How can a small helical protein grip a surface made largely of loops, where arginines and acidic side chains surround a proline and stretches of exposed backbone? Polar groups give up water when they are buried and need partners in return, while nonpolar patches need a close fit. This site, on a DUF4326 domain-containing protein from Pseudomonadota, posed both problems to a 67-residue minibinder. All complexes described here were modelled, and all outcomes were predicted rather than measured.

The target sequence was: MTPQRIVLSRRAGFDLQALSHALNGLPAQSVARPGRWGNPFTIDDVVAELGVDGAKAQAEAVARYSRWVRGELVMERAPPALEEIRAALAGRNLACWCKAGTPCHADTLIALANA

The starting binder was: MSSEERKEYLMAMEVYDKYYEKMDKLKDEVETMSKEEAERKMLEKKKELPEEDREGFLLFIKWFLEQ

A model of the two together, with the target as the first chain:
């Protein structure tokens, strides 16, 4: 089964693991900020830096995340190591607040964890 | 994010990293609850932390609820 993105919700009755299992039989893991798997590159920071609209800022924040986890961009916090990503996230659907069809760092993590 | 917001975020993540297994479980449990219920549960869990870590945990709650 190929791990997929799931959009988080606070709607009454939302059950991440039940939804994930019904989708493709895989367990789920949230990668939303704050937390170990969150994207530290915020849309607001990109907008402030580059003056681009929110959609372009979201794409750029995800691109920065991808460079960061691959070791191509350095920050105060180190990214999760590739071995940590694989150990924790392989074979899991990854959930975040990003709307379906928009860029999300979850895509980066799915690719790295299941490569 | 402002210089002060960055400092708060780093303090929150420092506590998160120190207790990451428990924090991962807590986050997974509360993340899809209503914000009011999530806050209540997280404040109960704060009581289980050493006093020195409670400020950073409160900053984690702040950042969590702002998502």

Each round altered the incumbent, the best design so far. Target residues are always identified as such, and all others belong to the binder.

Round 1 combined D24S and F60Y. D24 had formed a salt bridge with target R36, and F60 had rested against target P34. With both substitutions, the binder was predicted to grip far more loosely than the incumbent. No reliable pose emerged. Losing the charge pair or adding a hydroxyl beside the proline could have been responsible.

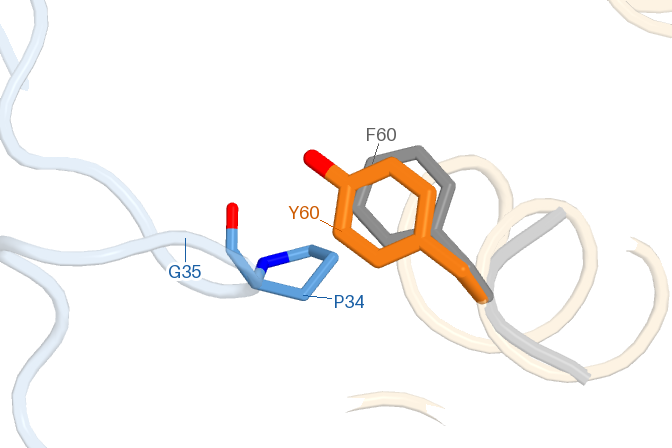
F60Y is overlaid on the earlier pose near target P34 and G35, with the old side chain gray, the new one orange and target residues blue. Here and below, any dashes link polar atoms that lie close in one sampled model; the text follows the consensus of the predictions, so the two can differ.

Round 2 tried E31Y. E31 had touched target L8 and hydrogen-bonded to target S30 and, through its backbone, target R10. The predicted effect on binding was unfavorable. Tyrosine retained target L8 and S30 and reached target W97, but the backbone bond disappeared, suggesting that extra packing did not repay its loss.

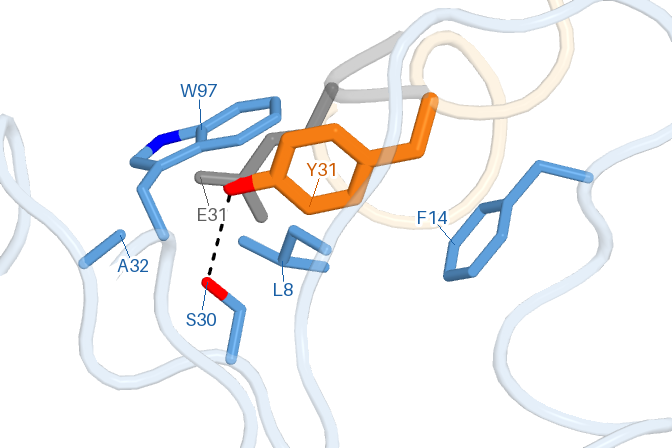
E31Y is shown with target L8, S30 and W97.

Round 3 paired D24E, at the salt bridge to target R36, with K27V. K27 had hydrogen-bonded to target S30 and the backbone of target A32 and P34. The modelled hold loosened sharply, and the binder's placement became uncertain. Valine's side chain cannot donate hydrogen bonds, and glutamate moves the charge outward, so either could have mattered.

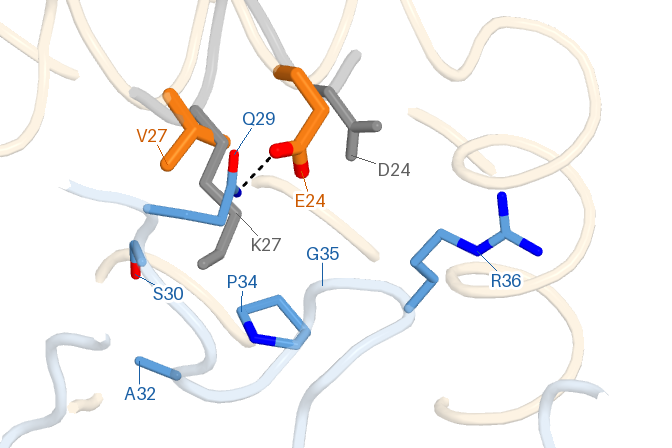
K27V and D24E are shown with target S30, A32, P34 and R36.

Round 4 made E31H, replacing the glutamate beside target L8, R10 and S30. In the model, this left the binder much worse at binding. There was no dependable pose to inspect, but the two results together suggested that aromatic rings suited this position poorly.

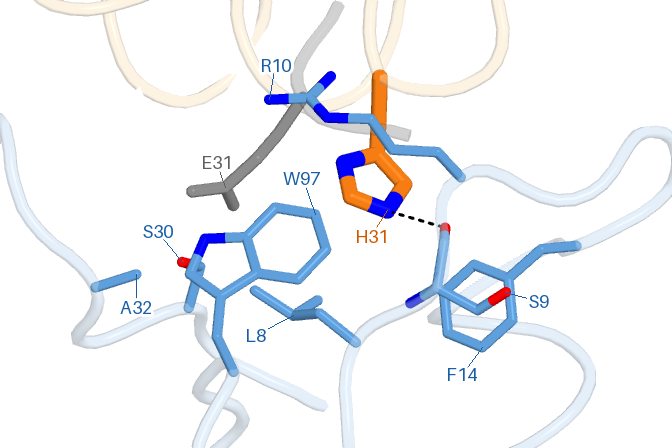
E31H is shown with target L8, R10 and S30.

Round 5 changed both termini with M1R and Q67Y. The M1 backbone had hydrogen-bonded to target D45, and Q67 had lain against target R33. The computed verdict was strongly unfavorable. Without a credible complex, neither substitution could be singled out.

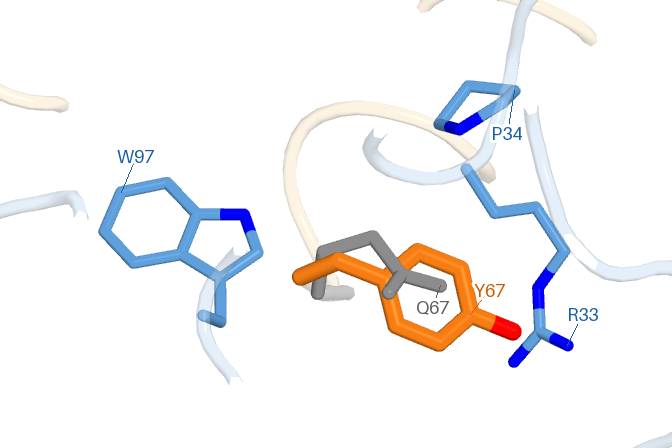
Q67Y is overlaid on the earlier pose near target R33, P34 and W97.

Round 6 introduced F64W in helix 4, where phenylalanine had touched target P34. The expected grip was far looser than the incumbent's. The binder found no convincing position, perhaps because the larger ring was hard to accommodate in this sequence.

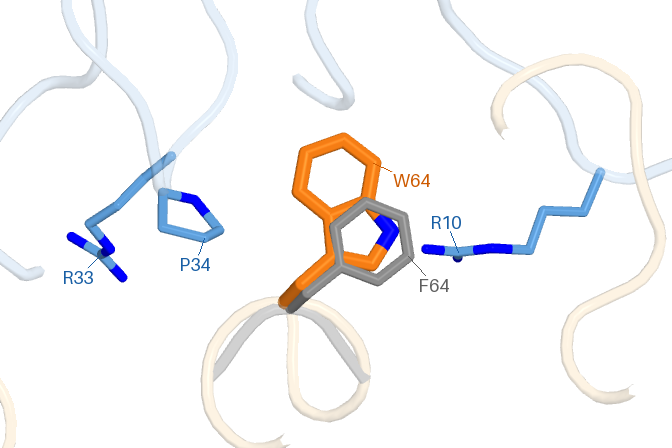
F64W is overlaid on the earlier pose near target R10, R33 and P34.

Round 7 made E39L in helix 3, at a position with no lasting target contact. The predicted effect was strongly favorable, and this variant became the incumbent. Leucine made no lasting contact either. Elsewhere, Y9 reached target P34 and K35 no longer crowded the positive charge of target R10, although E5 approached target D44 and D45 and M1 lost its hydrogen bond. Leucine may have steadied the helical bundle, but the contacts did not establish a cause.

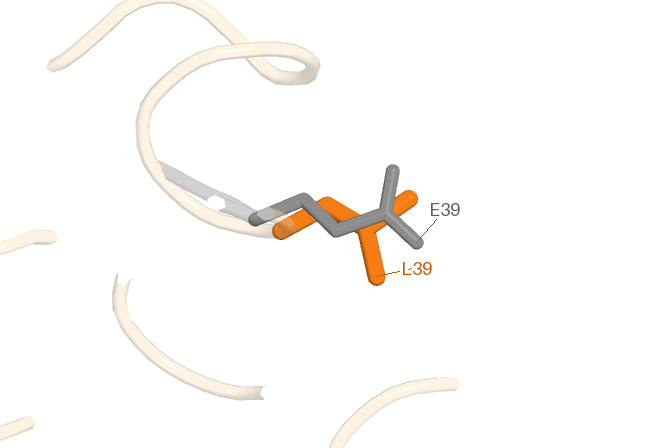
E39L is shown with no target residue near enough to draw.

Round 8 combined M1S with E52K in helix 4, and neither old residue had consistently touched the target in the incumbent. The modelled hold tightened, and both were carried forward. The new residues were equally disengaged, though M13 gained contact with target P34. Any benefit was probably indirect.

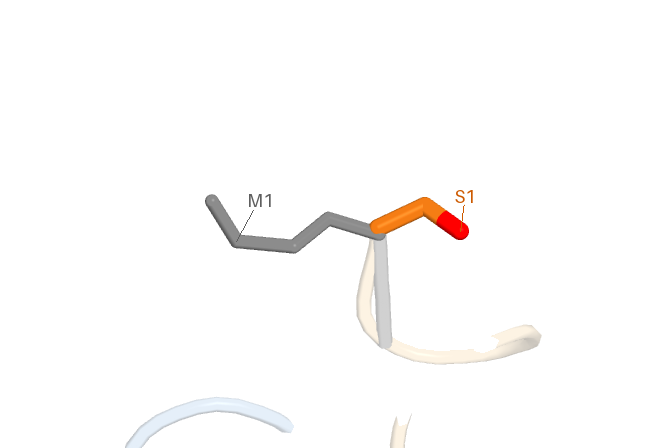
M1S is shown with no target residue near enough to draw.

Round 9 tried K27R and D28N in helix 2. K27 had engaged target S30, A32, P34 and G35, while D28 had hydrogen-bonded to target Q29. The binder appeared worse at binding in the model. N28 preserved its bond, but R27 kept only the bonds to the target backbone, and E31, M33 and F64 lost contacts with target R10. Arginine's broad tip may have fitted less neatly, though it was not tested alone.

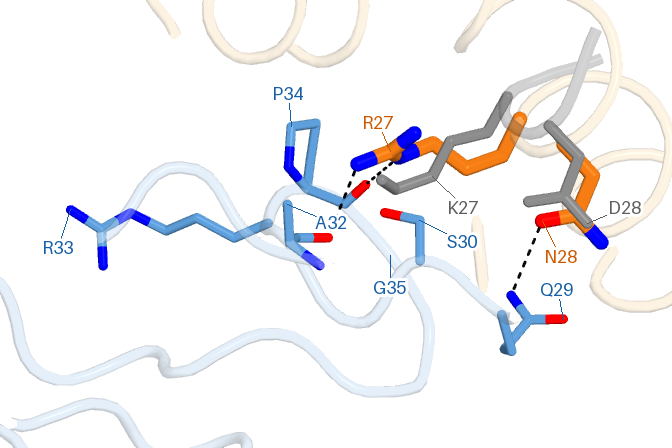
K27R and D28N are shown with target Q29, S30, A32 and P34.

Round 10 made M13E in helix 1, where methionine had lain across target P34, G35 and R77. The computed call was strongly unfavorable. No trustworthy pose remained. Despite the nearby arginine, burying a carboxylate against proline and glycine was probably costly.

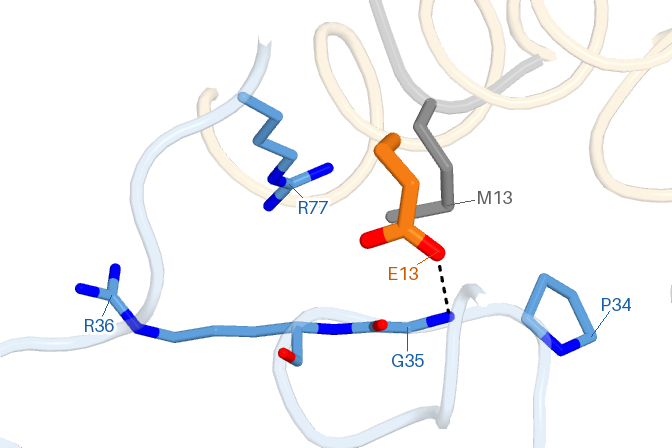
M13E is shown with target P34, G35 and R77.

Round 11 paired L10F with T32S. L10 had touched target E76, and the loop residue T32 had touched target F14. Once both were made, the binder was predicted to grip more loosely. F10 added target P40, M75 and R77, but S32 lost its contact and E31 let go of target L8 and R10. Losses around the loop may have outweighed the larger ring's gains.

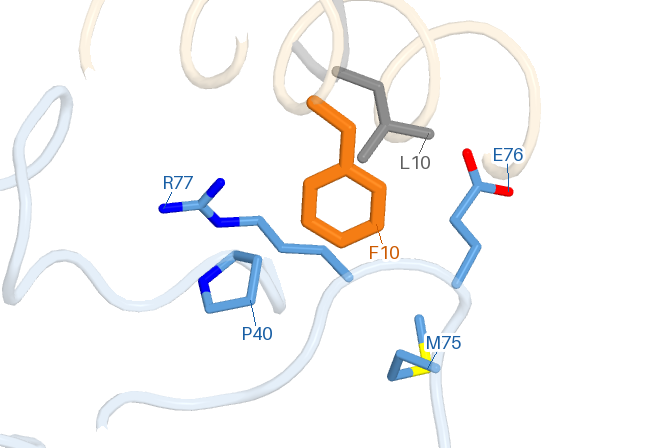
L10F is shown with target P40, M75, E76 and R77.

Round 12 combined T32Q and K35Y, replacing residues that had leaned on target F14 and R10, respectively. The predicted effect was strongly unfavorable. Q32 instead hydrogen-bonded to the backbone of target L16, Y35 only grazed target R10, and E31 and M33 lost their backbone bonds to that arginine. One new bond apparently could not compensate for a disturbed loop.

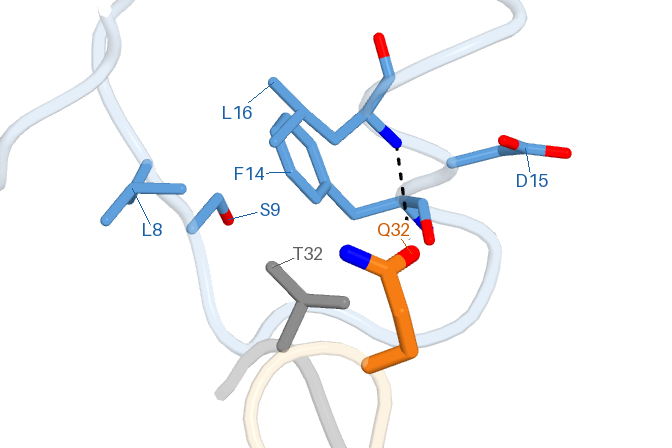
T32Q is shown with target F14, D15 and L16.

Round 13 made M13A and M42L. M13 had covered target P34, G35 and R77, whereas M42, in helix 3, had no regular target partner. The modelled hold loosened greatly, leaving no well-defined complex. As with M13E, lost methionine packing was a plausible cause, although M42L could have contributed.

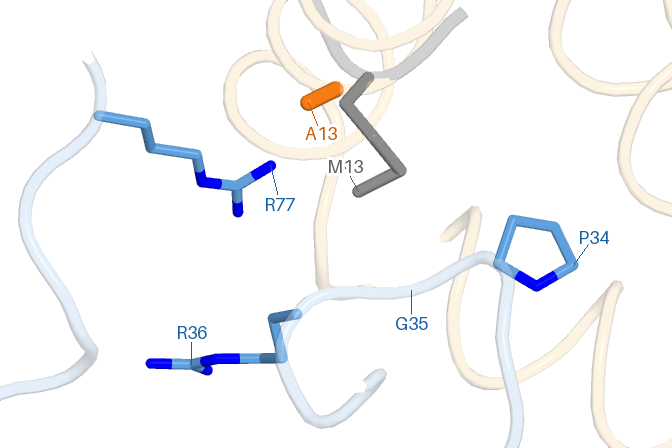
M13A is shown with target P34, G35 and R77.

Round 14 tried T32E and F60M, at the contacts with target F14 and P34, respectively. In the model, the pair left the binder far worse at binding. E32 bonded to the backbone of target L16 but sat near the negative charge of target D15. M60 still touched target P34, yet the pose shifted, separating Y9 and M13 from that proline and Y16 from target R36. Repulsion, loss of the aromatic ring, or both may have driven the shift.

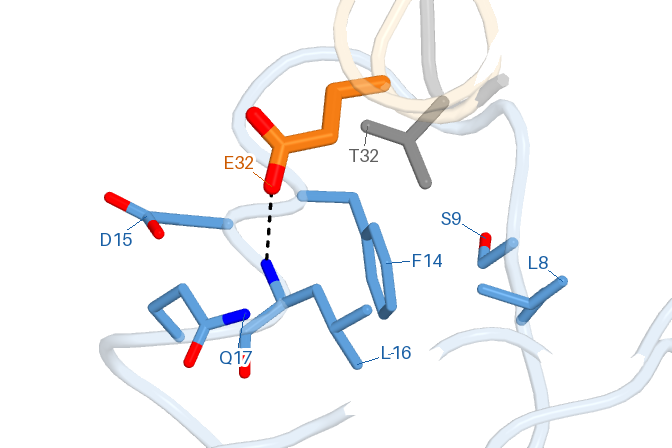
T32E is shown with target F14, D15 and L16.

Round 15 paired S2L with K27Y. S2 had touched target D45, and K27 had donated hydrogen bonds to target S30, A32 and P34. The computed verdict was strongly unfavorable, with no reliable placement. Every replacement of K27 had now fared poorly, suggesting a preference for lysine's slender shape and charged tip, though each came with a second substitution.

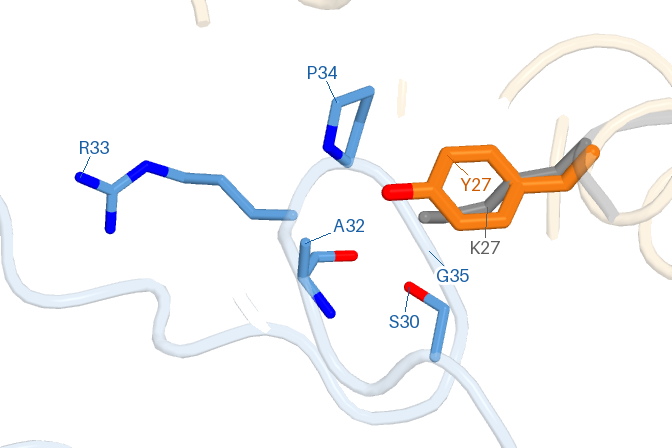
K27Y is overlaid on the earlier pose near target S30, A32 and P34.

Round 16 combined E5K with F64W. E5 had sat near the like charge of target D44, and F64 had touched target R10 and P34. The binder was predicted to grip more tightly, and it became the incumbent. K5 made no persistent contact, while W64 kept both partners. Relief of repulsion was a plausible explanation, but it was not isolated. F64W alone had fared very poorly in round 6, so either E5K outweighed it or its effect depended on the surrounding sequence.

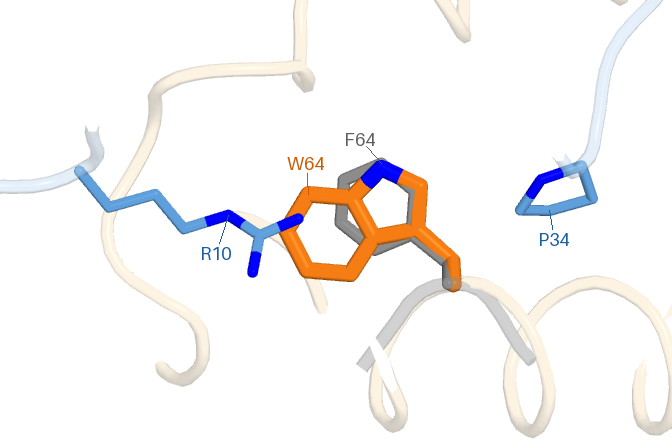
F64W is shown with target R10 and P34.

Round 17 made W63F and W64F. W63 had touched target R33, P34 and T42, and W64 had touched target R10 and P34. The predicted effect was about neutral, so the incumbent stayed. Each smaller ring retained only target P34, while K27 regained contacts with target S30, P34 and G35 but lost a bond to the target backbone. These changes may have roughly cancelled.

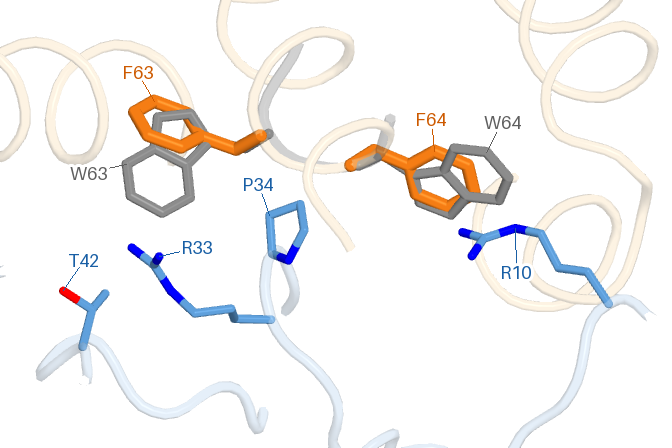
W63F and W64F are shown with target R10, R33, P34 and T42.

The best design overall came from round 16. It carried M1S, E5K, E39L, E52K and F64W, had a confidently modelled interface, and ranked far above the start in predicted binding.

Its sequence was: SSSEKRKEYLMAMEVYDKYYEKMDKLKDEVETMSKEEALRKMLEKKKELPEKDREGFLLFIKWWLEQ

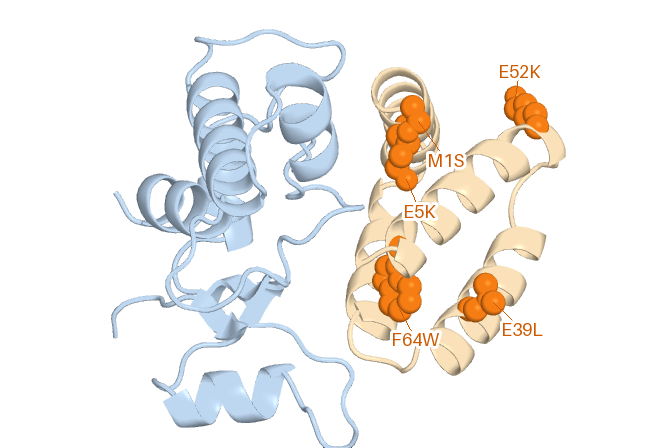
The whole final complex is shown with the target pale blue, the binder pale orange and side chains that differ from the start as orange spheres.

The predictions favored a nonpolar cradle around target P34, formed by M13 and the aromatic residues Y9, F60, W63 and W64, with a pair of phenylalanines serving about as well at 63 and 64. Around it lay complementary charges: D24 with target R36, D17 with target R77, and R6 with target E76, although positions 6 and 17 were never varied. They also favored lysine at 27 to bond with the target backbone, glutamate at 31 beside target L8, R10 and S30, and threonine at 32 against target F14. Away from direct contact, leucine was preferred to glutamate at 39.

The models argued against rings at 31 and an acid at 13 and, less conclusively, against replacing D24 or K27 or placing acids near target D15 and D44. Added bulk tended to rank poorly when it cost existing hydrogen bonds, even where it touched more of the target.